Student: The target is a transcriptional repressor from an unclassified Candidatus Epulonipiscium, possibly just one domain: MAYNTKNRQQLLEIIKSQKDRYIAIDEIHAALEKQNIKMSLSTIYRYIDYLQEENLVSQYIDVNDKKSYFRYIGDNPDCKQHLHLKCTQCGITIHLPPDTLNQDNIQDFKIEYNSSIINGICKNCQ

The starting nanobody, numbered sequentially along its chain, is: QVQLVETGGGLVQPGGSLRLSCTASGFDLIRYQMTWYRQAPGKQRELVAVISPGGGRTNYTDSVRGRFTISRDNTKNMVYLQMNSLKPEDTAVYYCNVFGDTSWGQGTQVTVSS

Co-folded model of the target and the binder:
């Protein structure tokens, strides 16, 4: 169990403030620096690894840049059951309603809704 | 300019050990989830291990779990695969890659003679 410091609390609040948006490590780091909190990328990732083990944060790996992005998922069951659509042109991300995919399994894969993203092109970018 | 280079392969007897290294140049590994894959002759490339950008979360394919350990040193821009208790079925070319990337380097040959 990690220490709960002011700096780690503020890191968590930065991630939570993004609501349903996935945030990259560089954005987290920049937000901490704006608050005069010095935290190395290694330290940030160590705490994020802890948050993922606690099921408070989910990871998405972008198909274009291959980088890891993170979103707060907390204990809210509704947030953990929503798939997201992401426009690969402009980056807009929306929630799909619950039960949009009426299948818990596809091709013997159990769908992990809180860490899955469906990529597409939104109407404005078509 | 951007490169991942695998080293450390070789010939080893069953039960032996090898440590593979992956060196990145031209970019910083710390932002990426990293993988090891392998490809045996006549088979499709398969995932072996994955490690989170911070190094604290790892996962393995079942056939290597408990025998192989993935690790990383972000200050040296390197990823490692410690392979213990090697078996003939581990014979393959091993590749290091950024998770989700479809471009592959030359890899490093591991041969377990039996």
């Amino acid at each position: 169990m990690a220490y709960n410091t002011k700096n780690r609390q503020q890191l968590l609040e930065i991630i939570k403030s993004q609501k349903d948006r996935y945030i990259a490590i560089d954005e987290i780091h920049a937000a901490l620096e704006k608050q005069n909190i010095k935290m190395s990328l290694s330290t940030i990732y160590r705490y994020i690894d802890y948050l993922q083990e606690e099921n408070l944060v989910s990871q998405y790996i972008d198909v274009n840049d291959k980088k890891s992005y993170f979103r707060y998922i907390g204990d809210n069951p509704d947030c953990k059951q929503h798939l997201h659509l992401k426009c690969t042109q402009c980056g807009i991300t929306i929630h799909l309603p619950p039960d949009t995919l009426n299948q818990d399994n596809i091709q013997d894969f159990k769908i992990e809704y809180n860490s899955s993203i469906i990529n597409g092109i939104c109407k404005n970018c078509q | 300019q951007v490169q991942l280079v695998e080293t450390g392969g070789g010939l080893v007897q069953p039960g032996g050990s090898l440590r593979l290294s992956c060196t990145a140049s031209g970019f910083d590994l710390i932002r990426y989830q990293m993988t090891w894959y392998r490809q045996a002759p006549g088979k499709q490339r398969e995932l072996v291990a994955v490690i989170s950008p911070g190094g604290g979360r790892t996962n393995y394919t079942d056939s290597v779990r408990g025998r192989f350990t993935i690790s990383r040193d972000n200050t040296k821009n390197m990823v490692y695969l410690q392979m213990n208790s090697l078996k003939p079925e581990d014979t393959a070319v091993y590749y290091c890659n950024v998770f989700g990337d479809t471009s592959w380097g030359q890899g490093t040959q591991v041969t377990v003679s039996s």

How does it sit?

Tutor: Every structure and binding effect here is computed, not measured. In CDR1, I30 lies against target L41 and Y45, R31 forms a salt bridge with target D26, Y32 rests on target K66 and K67, and Q33 hydrogen-bonds to target Q59. In CDR2, P53 meets target Y45, S52 and the G56 backbone hydrogen-bond to target D49, and R57 pairs with target E53. In CDR3, V98 and F99 touch target K66 and I61, respectively. Each candidate is built on the best design so far, the template.

Student: True or false: with R31E and P53T, changing the partners of target D26 and Y45, the nanobody no longer binds as well as the template.

Tutor: True, it is predicted to bind far less well, and no reliable pose emerges. Glutamate may repel target D26, though the two mutations are not separated.

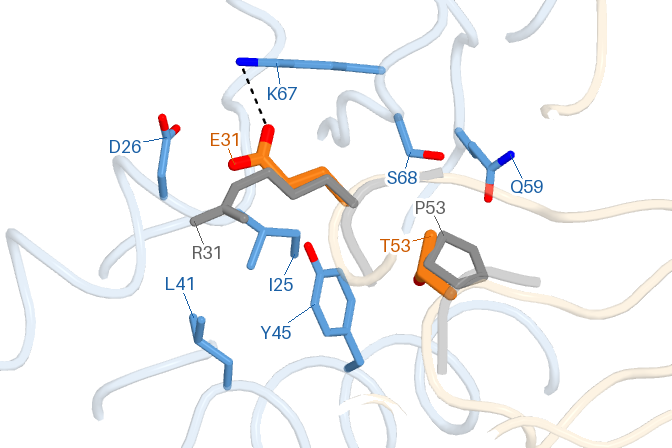
R31E and P53T near target D26, Y45 and K67, with old side chains gray, new ones orange and target residues blue. Throughout, dashed lines are the polar contacts of just the one model drawn; the description keeps to bonds found in a majority of the models.

Student: Do R31E, P53S and F99H, at the contacts with target D26, Y45 and I61, give the target a stronger partner?

Tutor: No, a far weaker one is predicted, its placement uncertain. The same charge repulsion could be responsible, and histidine offers target I61 less hydrophobic surface.

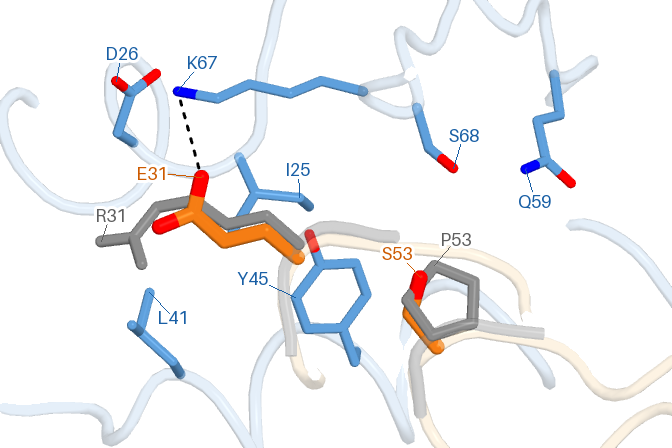
R31E and P53S near target D26, Y45 and K67.

Student: True or false: I30V, R57H and F99D, changing residues against target L41, E53 and I61 respectively, would favor binding.

Tutor: False; they are expected to disfavor it heavily. With no dependable pose, I can only infer that losing the salt bridge and placing a charge against hydrophobic target I61 are costly.

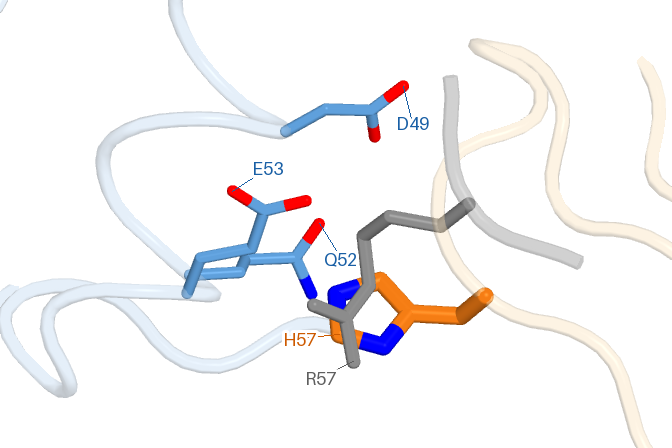
R57H near target D49, Q52 and E53.

Student: Binder G54 only grazes target Y45 and D49. How does G54S compare with the template?

Tutor: It probably underperforms, and its position is unresolved. Glycine may allow a loop shape or close approach that even serine hinders.

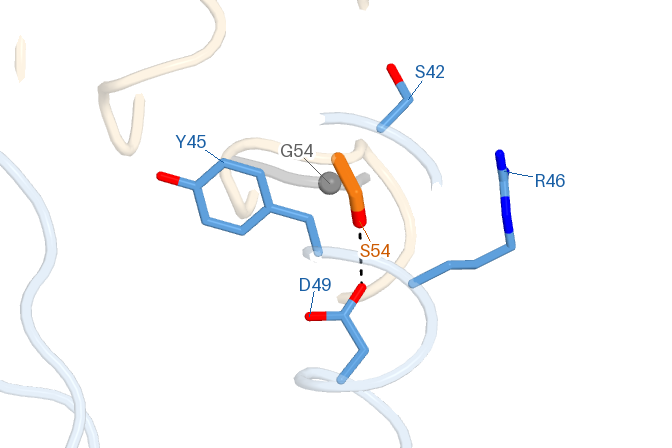
G54S near target Y45, R46 and D49.

Student: I30L, Y32F and R57S alter contacts with target L41, K66 and E53, respectively. True or false: binding falls below the template's.

Tutor: True, far below in the prediction, with no settled pose. Serine probably cannot reach target E53, but either CDR1 mutation could also contribute.

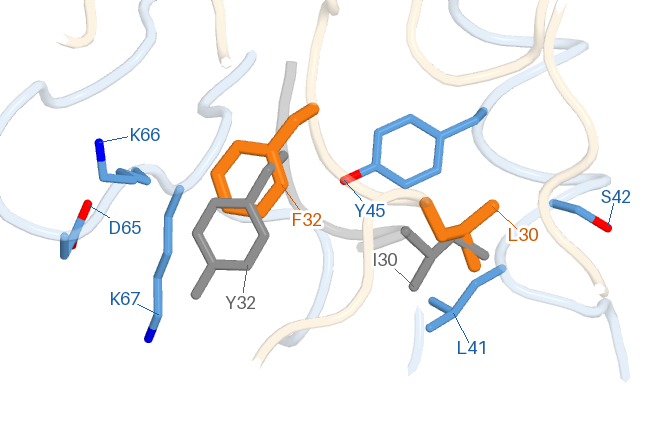
I30L and Y32F near target L41, Y45, K66 and K67.

Student: Could you check whether P53S alone, where proline leans on target Y45, makes a stronger partner?

Tutor: Yes, a stronger one is predicted, and it becomes the template. Serine still lies against target Y45, so the contacts don't explain the gain; perhaps the loop relaxes. This suggests the earlier candidate containing P53S suffers from its other mutations.

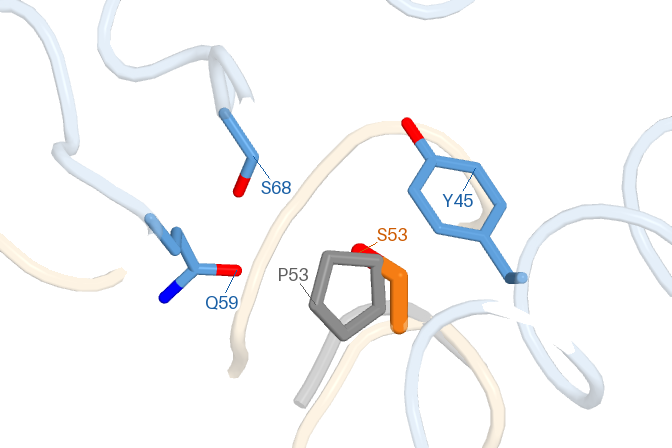
P53S near target Y45, Q59 and S68.

Student: Binder G55 and D101 just brush target D49 and K66, respectively. True or false: G55A with D101T would favor binding.

Tutor: False; predicted binding drops sharply, leaving no trustworthy pose. Such faint contacts explain little, though loop shape or attraction to the target's lysine might matter.

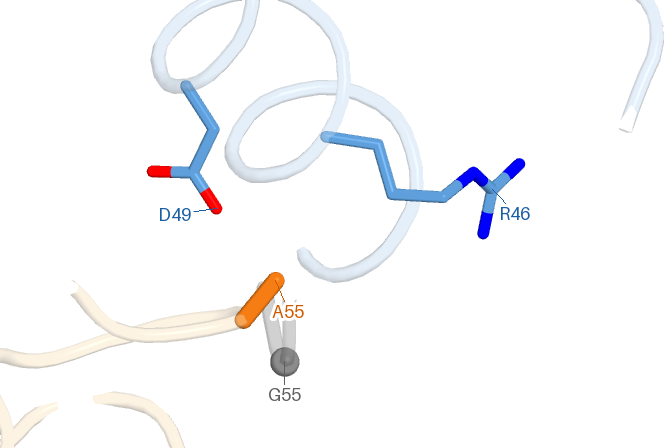
G55A near target R46 and D49.

Student: Evaluate S52T with G56L, where both original residues hydrogen-bond to target D49.

Tutor: This candidate probably underperforms by a wide margin and cannot be placed reliably. Added bulk may push the loop out of hydrogen-bonding position.

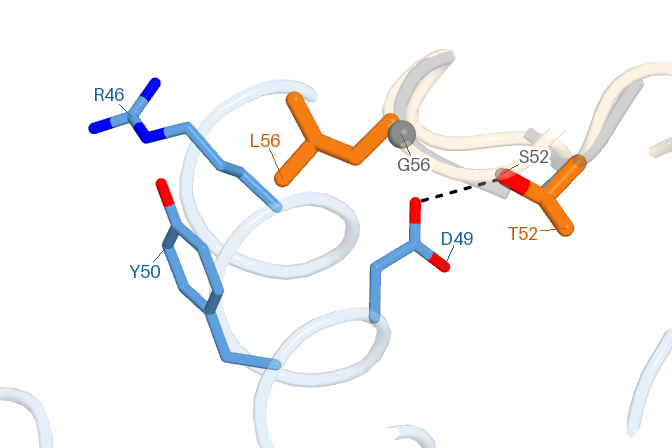
G56L and S52T near target R46, D49 and Y50.

Student: Binder I30 now touches target L41, S42 and Y45, Y32 meets target K66 and K67, and R57 meets target D49 and Q52. True or false: with I30L, Y32W and R57A, it binds less well.

Tutor: True, much less well by prediction, without a clear pose. Alanine would remove most of arginine's packing, and the other replacements may fit poorly.

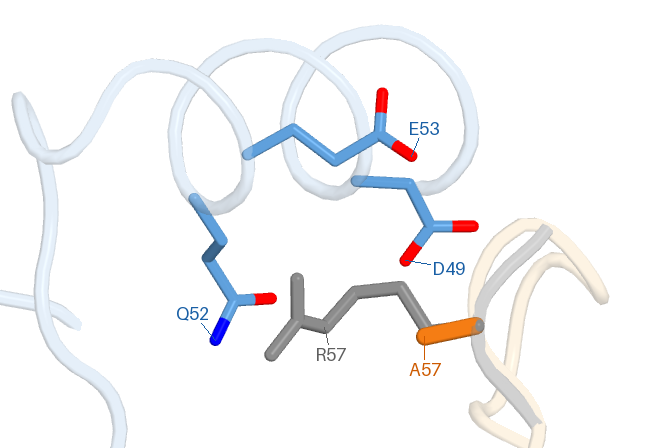
R57A laid onto the earlier design's pose, near target D49, Q52 and E53.

Student: Binder R31 pairs with target D26 but sits near the like charge of target K67, while V98 and F99 touch target K66 and I61. Do R31Y, V98I and F99Y make a stronger partner?

Tutor: Yes, the prediction is stronger, and all three enter the template. Binder Y31 hydrogen-bonds to target D26 and nestles against it and target I25, L41 and K67. Binder I98 and Y99 keep their predecessors' partners. Y31 plausibly adds packing while relieving repulsion, but no candidate isolates its share.

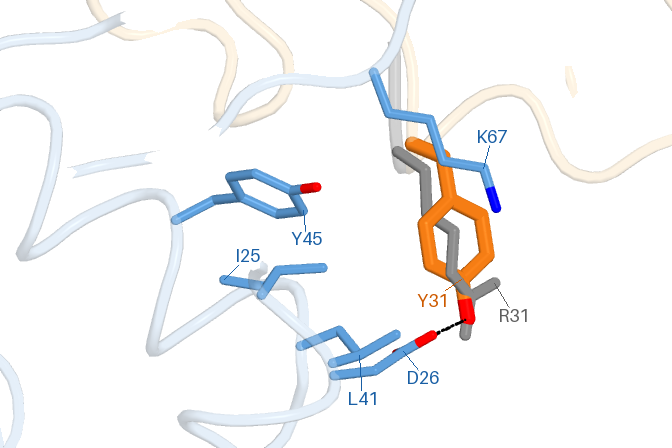
R31Y near target I25, D26, L41 and K67.

Student: Binder I30 rests on target L41, S42 and Y45, and Q33 hydrogen-bonds to target Q59 and touches target I61. True or false: I30S with Q33N would favor binding.

Tutor: False; modelled binding is far poorer and the pose uncertain. Serine offers less hydrophobic surface, and the shorter asparagine may miss target Q59.

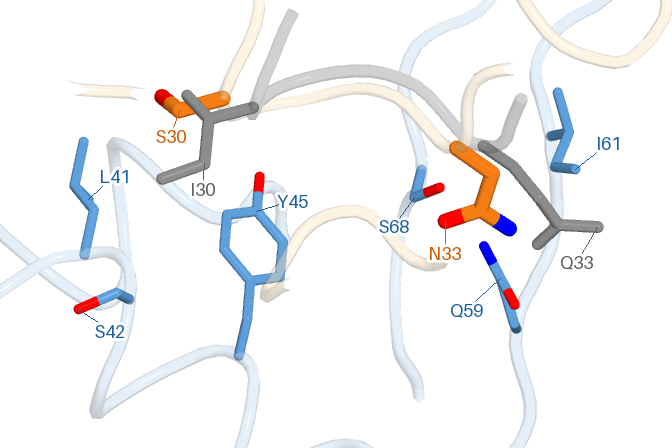
Q33N and I30S near target L41, Y45, Q59 and I61.

Student: Evaluate Y31I, S52R and G100I. The first two replace hydrogen-bond partners of target D26 and D49, and the glycine skims target K66.

Tutor: They probably underperform badly, and no convincing arrangement appears. Isoleucine lacks tyrosine's hydroxyl, and arginine may be too long for serine's place despite its complementary charge.

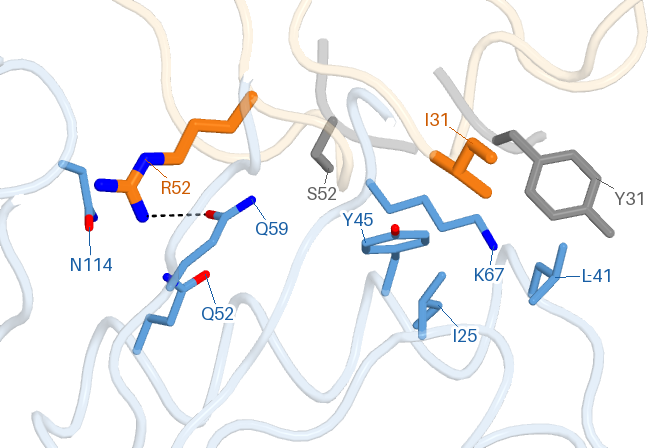
Y31I and S52R near target I25, L41, Y45 and Q52.

Student: Binder G54 lightly contacts target Y45, R46 and D49, as G100 does target K66. True or false: with G54Y and G100Y, binding no longer matches the template's.

Tutor: True, it is computed to be far weaker, with no firm pose. Large rings may crowd the interface or distort the loops.

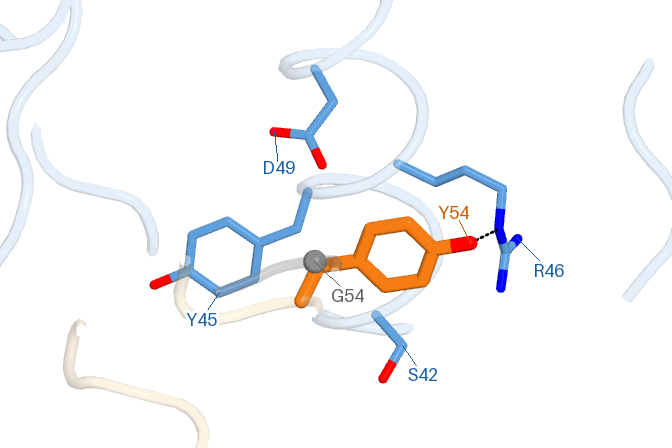
G54Y near target S42, Y45, R46 and D49.

Student: In this template, R57 forms a salt bridge with target E53 and Y99 lies on target I61. Do R57N and Y99W give a stronger partner?

Tutor: No, a much weaker one is expected, its placement unclear. Asparagine gives up the charge, and tryptophan may be oversized.

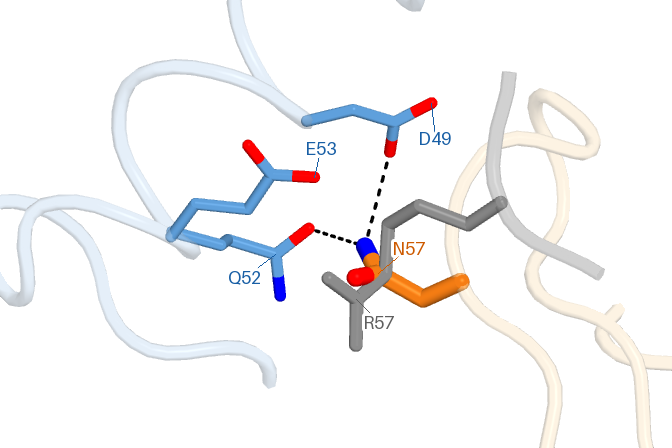
R57N near target D49, Q52 and E53.

Student: Binder D28 has no lasting target contact, while I30 touches target L41, S42 and Y45. True or false: D28E with I30V would favor binding.

Tutor: True, as predicted, and both join the template. Binder E28 still lacks a steady contact, V30 keeps the same partners, and framework N74 gains a hydrogen bond to target S42. The smaller valine may allow a closer seat, though neither mutation is isolated. The earlier candidate with I30V therefore probably suffers from R57H or F99D.

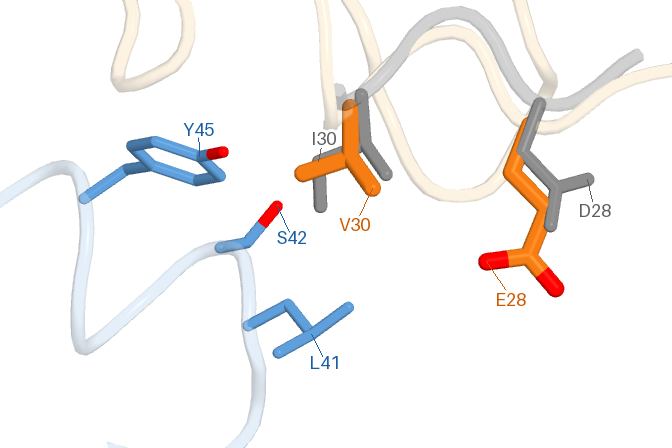
I30V and D28E, shown with target L41, S42 and Y45.

Student: Evaluate G54H, where glycine now grazes target S42, Y45, R46 and D49.

Tutor: It probably falls far short of the template, with no assured pose. Like G54S, it is a lone mutation, suggesting that the loop needs glycine's small size or flexibility beside this target helix.

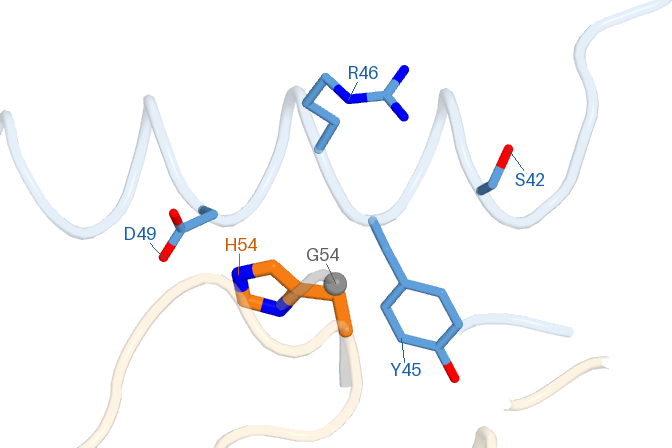
G54H near target S42, Y45, R46 and D49.

Student: Binder Y32 lies along target K66 and K67. True or false: with Y32F, the nanobody binds less well.

Tutor: True, the predicted loss is large and the pose undefined. Only a hydroxyl is removed, so it seems important, although the packing contacts don't show why.

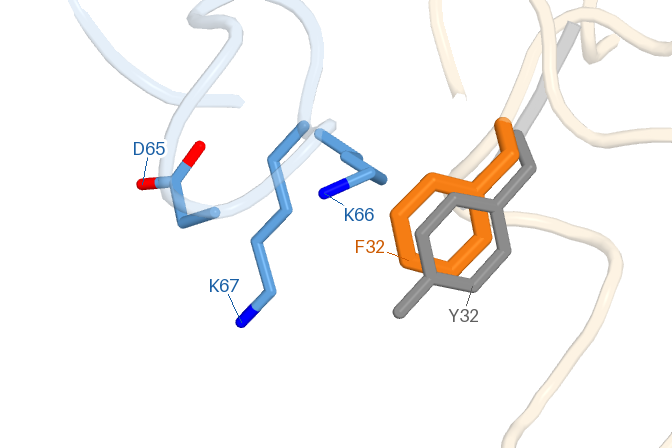
Y32F near target D65, K66 and K67.

Student: Binder V30 meets target L41, G54 skims the same helix, and R57 pairs with target E53. Do V30I, G54V and R57N make a stronger partner?

Tutor: No, a far weaker one is predicted, with no reliable placement. Earlier templates tolerate I30, so the lost glycine and salt bridge are likelier causes.

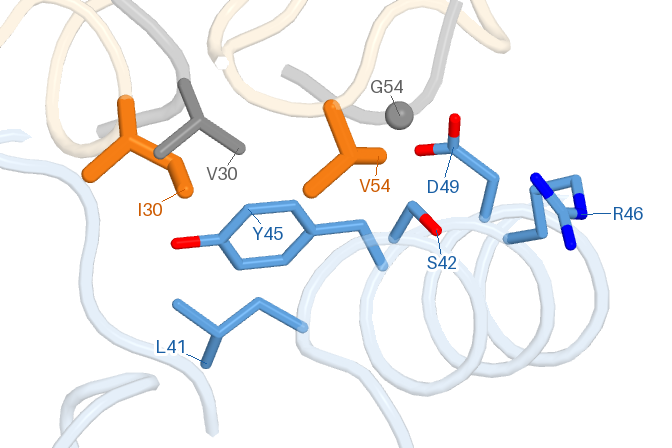
V30I and G54V near target L41, S42, Y45 and D49.

Student: Binder Y31 and S52 hydrogen-bond to target D26 and D49, and G100 brushes target K66. True or false: Y31R, S52P and G100N would favor binding.

Tutor: False; they are predicted to disfavor it greatly, leaving the pose in doubt. Proline cannot donate serine's hydrogen bond, and arginine may again repel target K67.

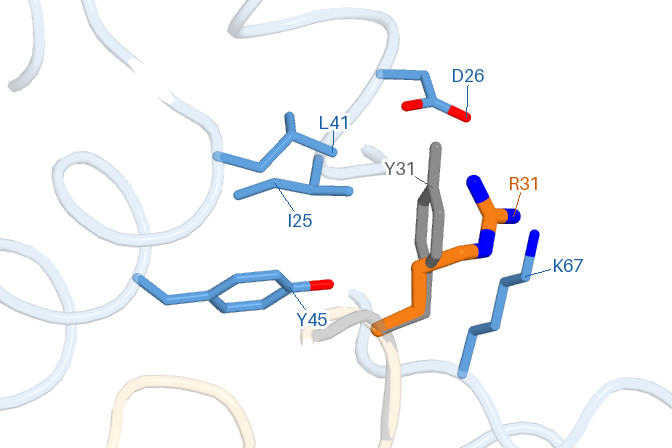
Y31R laid onto the earlier design's pose, near target I25, D26, L41 and K67.

Student: Which design comes out best overall?

Tutor: The one carrying D28E, I30V, R31Y, P53S, V98I and F99Y. It is predicted to bind far better than the start, with a confidently modelled interface: QVQLVETGGGLVQPGGSLRLSCTASGFELVYYQMTWYRQAPGKQRELVAVISSGGGRTNYTDSVRGRFTISRDNTKNMVYLQMNSLKPEDTAVYYCNIYGDTSWGQGTQVTVSS

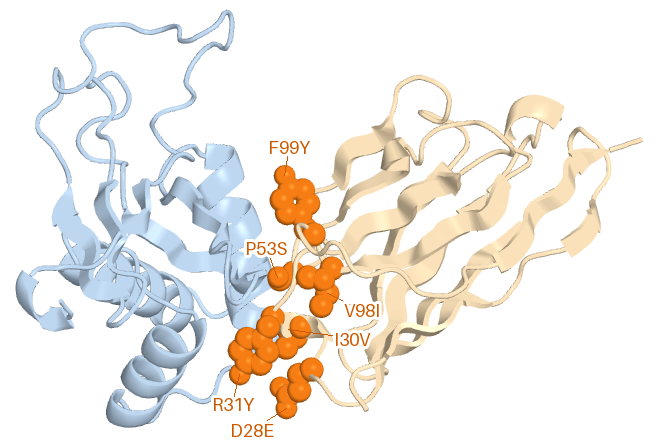
The final complex, with the target pale blue, the binder pale orange and side chains that differ from the start as orange spheres.

Student: What does this target want from a binder?

Tutor: In CDR1, the predictions favor a compact hydrophobic residue at 30 against target L41 and Y45, a tyrosine at 31 that both packs and hydrogen-bonds to target D26, another at 32 along target K66 and K67, and glutamine at 33 reaching target Q59.

In CDR2, they favor S52 and the G56 backbone hydrogen-bonding to target D49, serine over proline at 53, and a long, positive R57 for target E53. Framework N74 supplies a polar partner for target S42, while aliphatic I98 and aromatic Y99 cover target K66 and I61.

The clearest things to avoid in the binder are adding a side chain at G54 and removing the Y32 hydroxyl. Candidates with an acid at 31 or 99, a replacement at 52 or 57, or added bulk at 55, 56 or 100 also fare poorly in the predictions, but those warnings rest on combined mutations and are less certain.